Reading a nanobody interface on a Streptomyces antitoxin-domain protein

The target is a Streptomyces protein containing an antitoxin Xre/MbcA/ParS toxin-binding domain, possibly shown here as that domain alone.

Target: MTTHPHVASINLEHFGFNSSDLPDDNALQQQVKEIICLLQRKLYDQGVRQWMTGPNVRLNGATPRDVLRHDKDVEAVKEAAEAYLQGDYT

The binder is a 124-residue nanobody, which starts as: QVQLQESGGGLVQAGGSLRLSCTVSGRTSSTYYLGWFRQAAGKGREFVAAMLWSDGTTYHTDSVKGRFTISKDSAKNTMYLQMNSLKPEDTAVYYCAHLKFLTKGGDDKNVLNWGQGTQVTVSS

Modelled complex:
């Protein structure tokens, strides 16, 4: 998959991740940047950061950041993000 | 729950100015937006302006950019909307709104609480 230039420029630390959260896994980091880019279609960056670090009902109360760093469950977080963009503002 | 009280509406001639106030009481979350929406007769509510309360970052819809300014007085827990160069098209009920998230385009589905509204009427 060819990386979109905007996605490649995303600074994960700006959105609540540090270097130990997604270490040495460029594919995982790229997928997380793609989720951020998806949310940026509707949210300002402050809102994206708030979404990533806040409890999420679709993730059983876990934060998207924690699901990504602990479980590496990109699909669950992507599904939660897509639901949010379709109007599920829980 | 947050309670919102608007004031400052009234009748004004075109070209004139008004300043709306919204006083916030009750318990708020650590991060939130306060904003202004308006509803003209026969129309849906539309976004006017908002502020991220923690750092004062502001957002405005294009039609009011340059004419309306949103600000706050943190000591009084009060948000203001300074409306200059008013036009008859600005006639509406103006609502203060409390939001968890602000979307680009400013849809009202993220509004947690509304004020009761204050009428602004701009005569030609």
């Amino acid at each position: 998959m060819t990386t979109h230039p905007h996605v490649a420029s995303i600074n994960l630390e700006h959105f609540g991740f540090n270097s130990s959260d997604l270490p040495d896994d460029n594919a995982l980091q790229q997928q997380v940047k793609e989720i951020i880019c998806l949310l940026q279609r509707k949210l300002y960056d402050q809102g994206v950061r708030q979404w990533m670090t806040g409890p999420n009902v679709r993730l059983n109360g876990a934060t998207p950041r924690d699901v990504l760093r602990h479980d590496k469950d990109v699909e669950a977080v992507k599904e939660a993000a897509e639901a949010y963009l379709q109007g599920d503002y829980t | 729950q947050v309670q919102l009280q608007e004031s400052g509406g009234g009748l004004v001639q075109a070209g004139g100015s008004l300043r709306l106030s919204c006083t916030v009481s009750g318990r708020t979350s650590s991060t939130y937006y306060l904003g202004w929406f308006r509803q003209a007769a026969g129309k849906g509510r539309e976004f006017v302006a908002a502020m991220l309360w923690s750092d004062g970052t502001t957002y405005h819809t294009d039609s009011v950019k340059g004419r309306f300014t949103i600000s706050k007085d943190s000591a009084k827990n009060t948000m203001y909307l300074q409306m200059n160069s008013l036009k008859p098209e600005d006639t509406a009920v103006y609502y203060c709104a409390h939001l968890k998230f602000l979307t680009k385009g400013g849809d009202d589905k993220n509004v947690l609480n509304w004020g009761q509204g204050t009428q602004v009427t701009v005569s030609s």

The target site comprises Gln40, Arg41, Lys42, Asp45, Gln46, Gly47, Gln50, Trp51 and Tyr84 in helices, and Leu43, Tyr44, Asp88 and Tyr89 in loops. Numbering is sequential along each chain, not by antibody convention. All structures and binding outcomes here are computed, not measured. Swaps are always in the binder, and each design is compared with the parent, the best so far.

1. Q: Tyr33 in CDR1 only grazes target Gln46 and Gly47. Does Y33N bind more tightly or more loosely? A: More tightly, by prediction, and it becomes the parent. Asn33 hydrogen-bonds to target Gln50. Binder Phe47 now rests on target Tyr44, while binder Leu102 trades packing there for backbone hydrogen bonds to Tyr44 and Gln50, and binder Asn110 stops packing on target Tyr89. The smaller amide may let CDR3 settle differently.

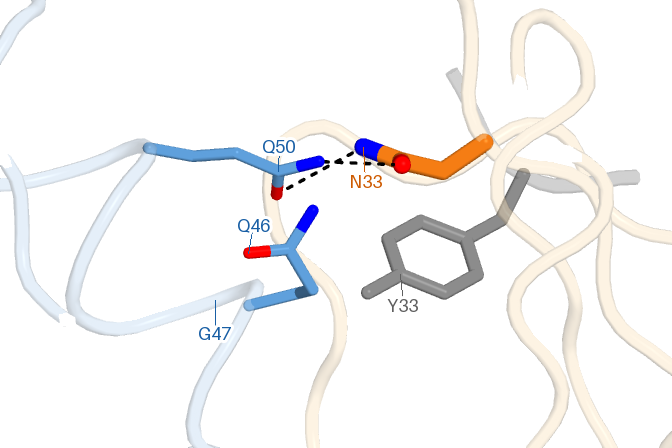
Y33N beside target Gln46, Gly47 and Gln50, with the old side chain gray, the new one orange and target residues blue. These views use one predicted model apiece and draw its polar contacts as dashes; the description keeps to bonds found in a majority of the models.

2. Q: Phe101 in CDR3 lies against target Leu43, Gln50, Trp51 and Tyr84. Is F101R a weaker or stronger partner? A: Much weaker, the prediction suggests, with no reliable docking. In this parent, a charge may be hard to accommodate on that largely hydrophobic patch.

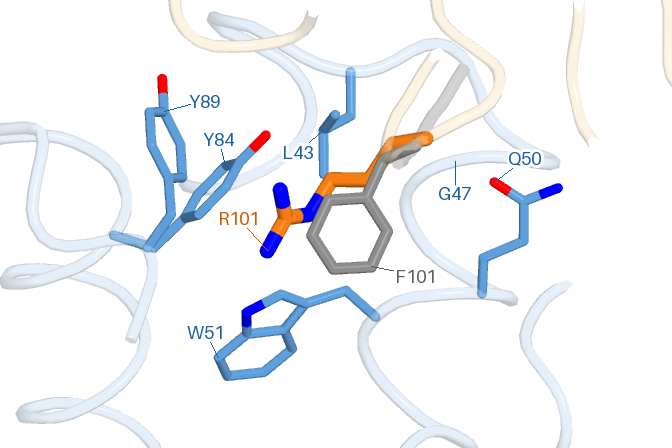
F101R overlaid on the parent's pose, near target Leu43, Gln50, Trp51 and Tyr84.

3. Q: In CDR3, Lys100 and Thr103 hydrogen-bond to the backbones of target Tyr89 and Lys42 respectively, while Asp108 has no lasting contact. Is K100R/T103L/D108P an upgrade? A: No, a large predicted downgrade, with no convincing placement. Leucine lacks threonine's hydroxyl and proline restricts the loop, but their effects cannot be separated.

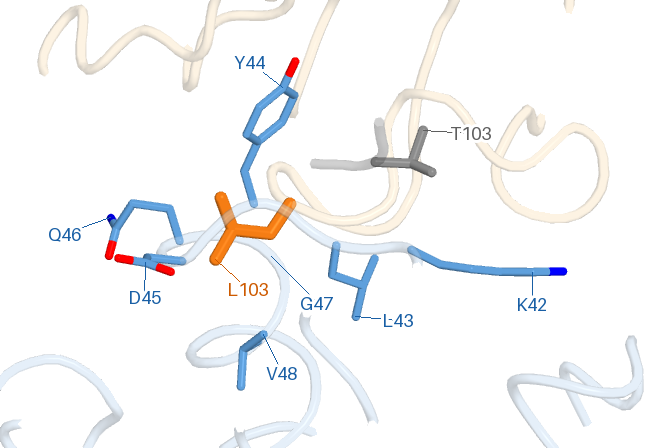
T103L overlaid on the parent's pose, near target Lys42, Leu43 and Tyr44.

4. Q: Asn33 bonds to target Gln50, Phe101 covers the hydrophobic patch, and CDR3's Lys109 bonds to target Gly87's backbone and leans on Tyr89. Is N33Y/F101Y/K109R worth making for tighter binding? A: No, it is expected to bind far worse, and its position is uncertain. Undoing the helpful swap at 33 probably contributes.

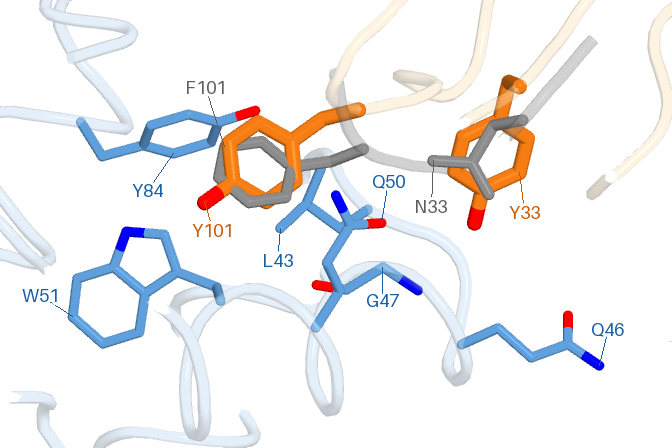
F101Y and N33Y near target Gln46, Gln50, Trp51 and Tyr84.

5. Q: Leu99 in CDR3 makes no consistent target contact. Say we introduce L99I: gain, loss or no real change? A: A predicted loss. Ile99 also stays clear, but binder Thr103 gives up its bond to target Lys42's backbone and packs on Leu43. Branching nearer the backbone may reshape the loop.

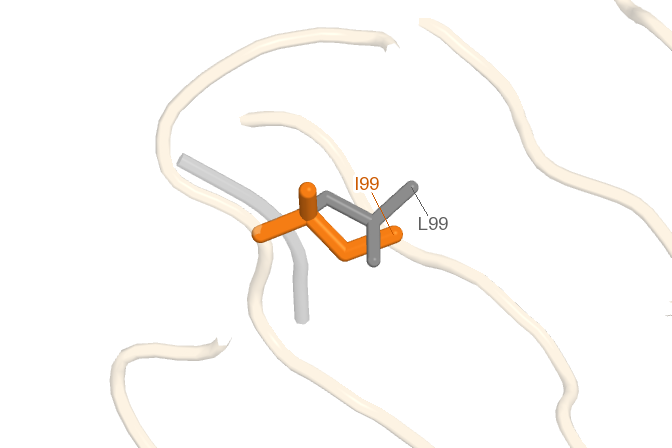
L99I, with no target residue close enough to draw.

6. Q: Lys104 in CDR3 hydrogen-bonds to target Gln40's backbone, pairs backbones with Lys42, and lies along Lys42, Leu43 and Tyr44. Would K104N hold more tightly or more loosely? A: Far more loosely in the prediction, which finds no dependable arrangement. Asparagine is probably too short to pack along that stretch and reach Gln40.

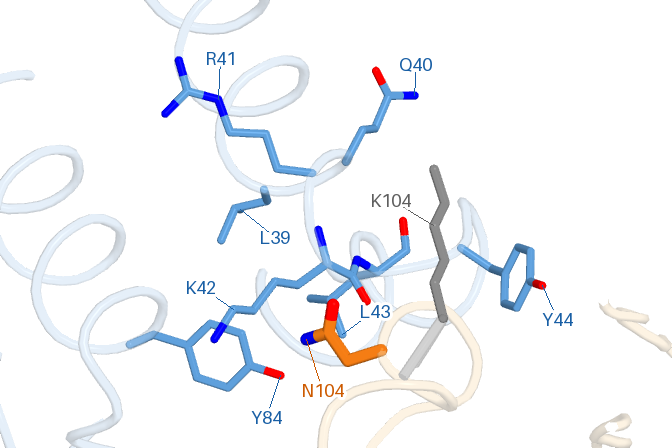
K104N overlaid on the parent's pose, near target Gln40, Lys42, Leu43 and Tyr44.

7. Q: Asn33 bonds to target Gln50, CDR2's Tyr59 packs against target Tyr44 and Gln46 and bonds to the latter's backbone, and CDR3's Gly105 brushes target Lys42. Is N33K/Y59P/G105S weaker or stronger? A: Much weaker, as modelled, with no credible docking. Losing both the amide and the aromatic ring could explain it.

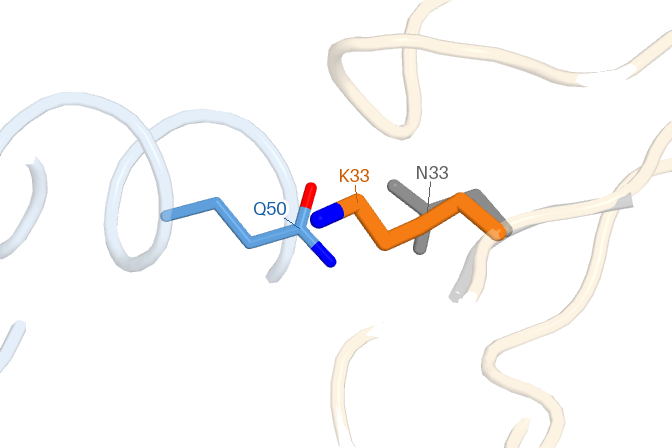
N33K overlaid on the parent's pose, near target Gln50.

8. Q: Tyr59 meets target Tyr44 and Gln46, Thr103 bonds to target Lys42, and CDR3's Asn110 skims target Tyr84 and Tyr89. Is Y59F/T103R/N110I an upgrade? A: No, a steep computed downgrade, leaving the placement unresolved. Two hydroxyls disappear and a positive charge arrives near target Lys42, and any of these might hurt.

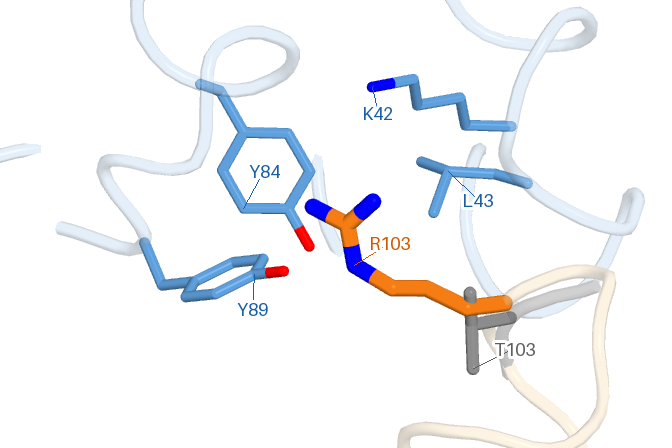
T103R near target Lys42, Leu43, Tyr84 and Tyr89.

9. Q: CDR3's Asp107 forms a salt bridge with target Lys42 and both bonds to and packs on Tyr89. Lys109 touches target Gly87 and Tyr89, and Asn110 is only lightly engaged. Is D107N/K109F/N110Q worth synthesizing? A: No, predicted binding is far worse, with no trustworthy fit. Neutralizing the partner of target Lys42 is a plausible cause, though not an isolated one.

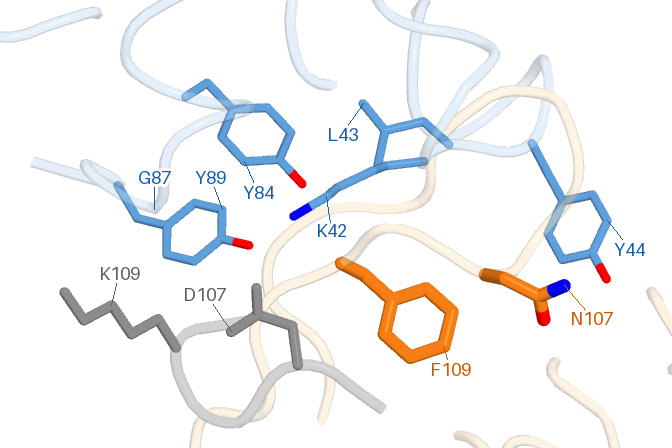
D107N and K109F overlaid on the parent's pose, near target Lys42, Gly87 and Tyr89.

10. Q: Phe101 covers the hydrophobic patch, Asp107 pairs with target Lys42, and Lys109 bonds to target Gly87. Does F101I/D107W/K109V bring gain, loss or no change? A: A modelled loss. Ile101 keeps the patch and adds target Gly47, Trp107 lies against target Lys42, Tyr84 and Tyr89, and Val109 meets Tyr89. The packing apparently cannot replace the lost salt bridge and hydrogen bonds, including binder Thr103's.

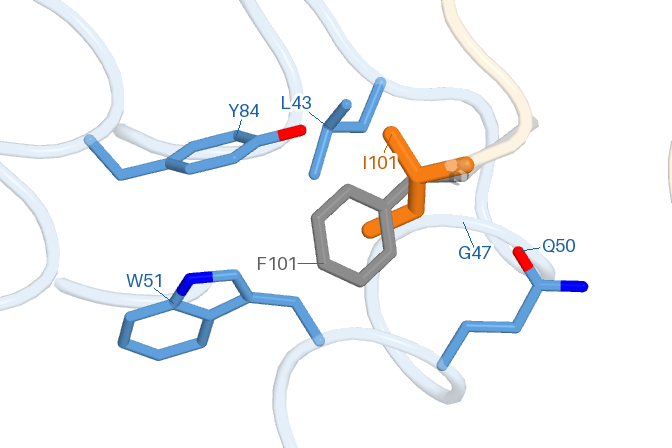
F101I among target Leu43, Gly47, Gln50, Trp51 and Tyr84.

11. Q: Thr31 in CDR1 has no regular contact, Lys109 touches target Gly87 and Tyr89, and Asn110 skims target Tyr84 and Tyr89. Does T31D/K109R/N110D bind more tightly or more loosely? A: More tightly, by prediction, making it the new parent. Asp110 forms a salt bridge with target Lys42 and hydrogen-bonds to both tyrosines, while binder Asp107 lets go of Tyr89. Asp31 stays clear, and Arg109 rests on target Gly87, close to Lys42's like charge. The acid at 110 is the likeliest contributor, though it is not tested alone.

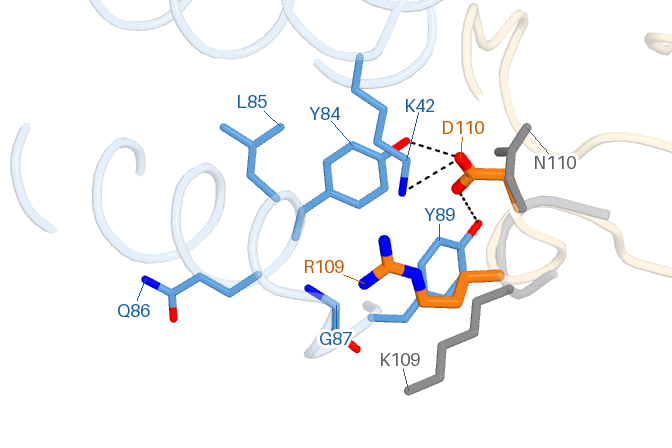
K109R and N110D near target Lys42, Tyr84, Gly87 and Tyr89.

12. Q: Leu99 still has no steady hold on the target. Is L99G a weaker or stronger partner? A: Far weaker, the calculation suggests. Gly99 makes no contact either, but binder Thr103 again trades its bond to target Lys42 for packing on Leu43, and binder Arg109 leaves target Gly87. Both replacements suggest that leucine supports CDR3's shape.

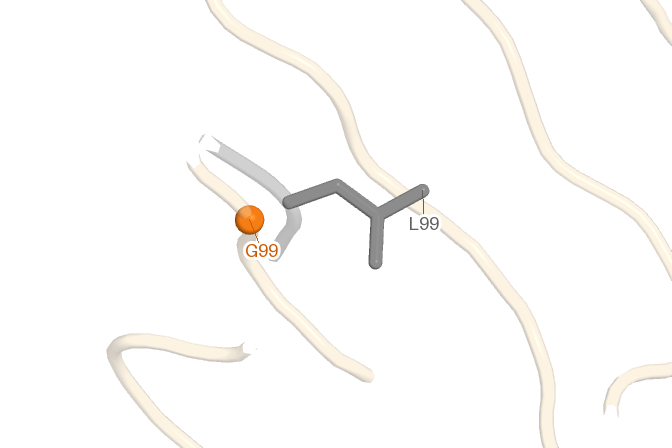
L99G, with no target residue within drawing range.

13. Q: Tyr59 rests on target Tyr44. Leu102 packs on target Gln46 and bonds through its backbone to Tyr44 and Gln50, while Thr103 bonds to target Lys42. Is Y59S/L102G/T103F an upgrade? A: No, a severe predicted downgrade, without a reliable pose. Two packing side chains and Thr103's hydroxyl go together, and glycine may loosen the loop.

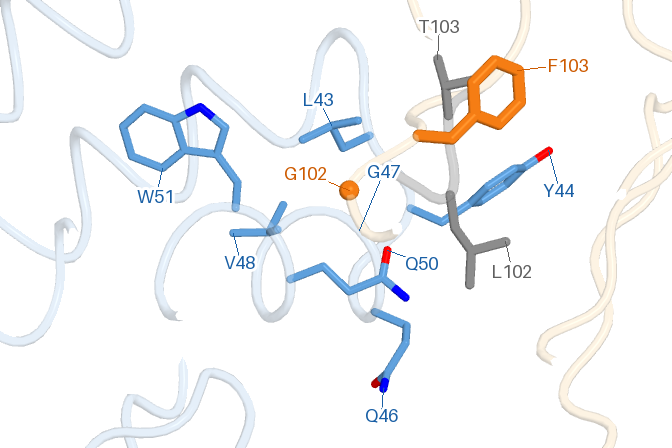
L102G and T103F overlaid on the parent's pose, near target Leu43, Tyr44, Gln46 and Gln50.

14. Q: Tyr59 touches target Tyr44, Phe101 fills the patch, and Asp110 links target Lys42, Tyr84 and Tyr89. Is Y59D/F101W/D110I worth making? A: No, it is expected to bind much worse, and no convincing complex emerges. Isoleucine cannot supply the acid's polar bonds, and tryptophan may crowd the patch.

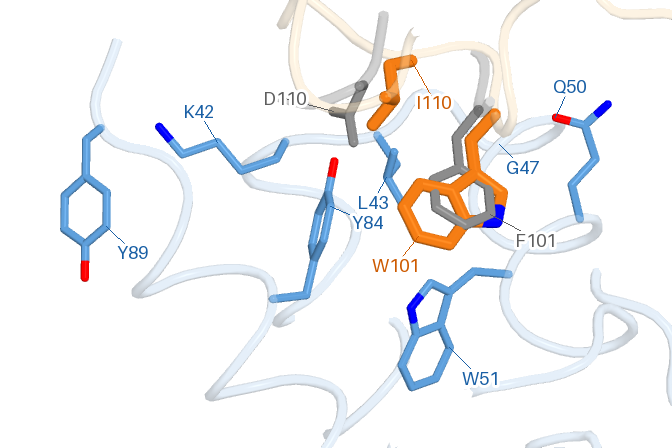
F101W and D110I near target Lys42, Trp51, Tyr84 and Tyr89.

15. Q: Arg109 rests on target Gly87, near the positive Lys42. With R109M, is there gain, loss or no change? A: No real change is predicted, so the parent stays. Met109 keeps the Gly87 contact, and binder Tyr59 regains its bond to target Gln46's backbone. Positive charge at 109 seems dispensable, yet simply removing it earns nothing.

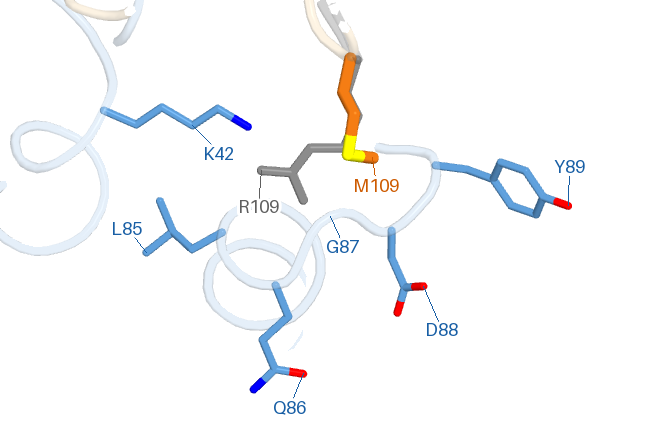
R109M near target Lys42, Gly87 and Tyr89.

16. Q: Thr103 bonds to target Lys42, Arg109 touches target Gly87, and Asp110 engages Lys42 and the nearby tyrosines. Would T103V/R109K/D110N bind more tightly or more loosely? A: More loosely, as computed. Val103 packs on target Leu43 and Lys109 on Tyr89, while Asn110 disengages and binder Leu102 leaves target Gln46. The lost polar bonds probably matter, since the replacements at 103 and 110 keep much the same shape.

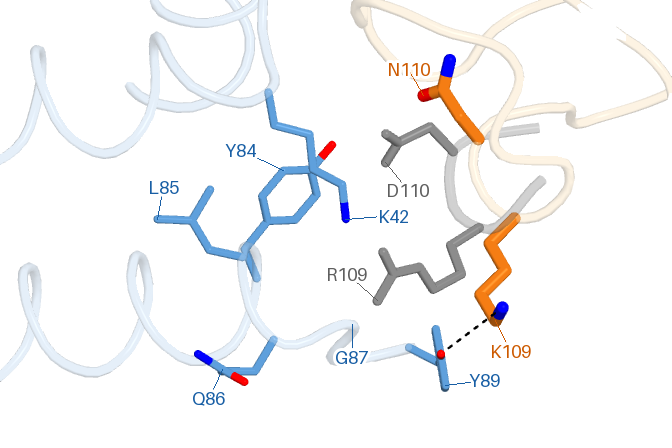
R109K and D110N near target Lys42, Tyr84, Gly87 and Tyr89.

17. Q: Phe101 covers the patch, Gly105 brushes target Lys42, and Arg109 sits on target Gly87. Is F101R/G105D/R109E weaker or stronger? A: Stronger, the prediction indicates, and all three swaps are kept. Arg101 touches the same four residues as phenylalanine, Asp105 packs on target Lys42, and Glu109 on Tyr84 and Tyr89. Binder Tyr59 bonds to target Gln46 again, though binder Asp110 loses its salt bridge. F101R alone fared badly in an earlier parent, so context matters: the acids added since may offset its charge, but the contacts do not settle this.

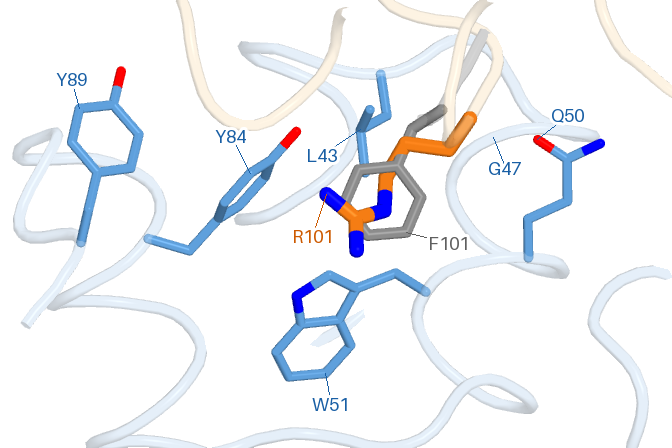
F101R among target Leu43, Gln50, Trp51 and Tyr84.

The best design overall carries T31D/Y33N/F101R/G105D/K109E/N110D. It is predicted to bind far better than the start, with moderate confidence in the modelled interface.

Final sequence: QVQLQESGGGLVQAGGSLRLSCTVSGRTSSDYNLGWFRQAAGKGREFVAAMLWSDGTTYHTDSVKGRFTISKDSAKNTMYLQMNSLKPEDTAVYYCAHLKRLTKDGDDEDVLNWGQGTQVTVSS

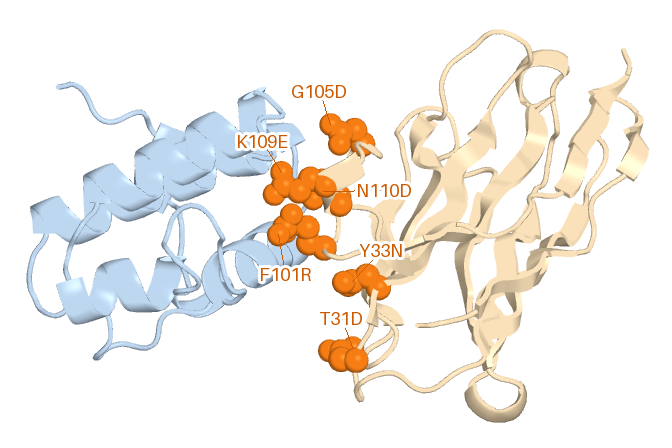
The final complex, with the target pale blue, the binder pale orange and side chains that differ from the start as orange spheres.

The predictions favor a CDR3 that follows target Gln40 through Tyr44, using the backbone of binder Leu102, the hydroxyl of Thr103 and the long side chain of Lys104, apparently supported by Leu99. Nearby, they favor a small amide at binder 33 for target Gln50, and binder Phe47 and Tyr59 against target Tyr44.

Around target Lys42, Tyr84 and Tyr89, they favor acids, especially at binder 107 and 110, while 109 is more tolerant. Binder 101 should cover target Leu43, Gln50, Trp51 and Tyr84, which phenylalanine does, and arginine does only in the more acidic design.

The predictions argue against shortening Lys104, replacing Leu99 or returning tyrosine to 33. Removing Thr103's hydroxyl or the acids at 107 and 110 also looks unfavorable, although that evidence comes from combined swaps.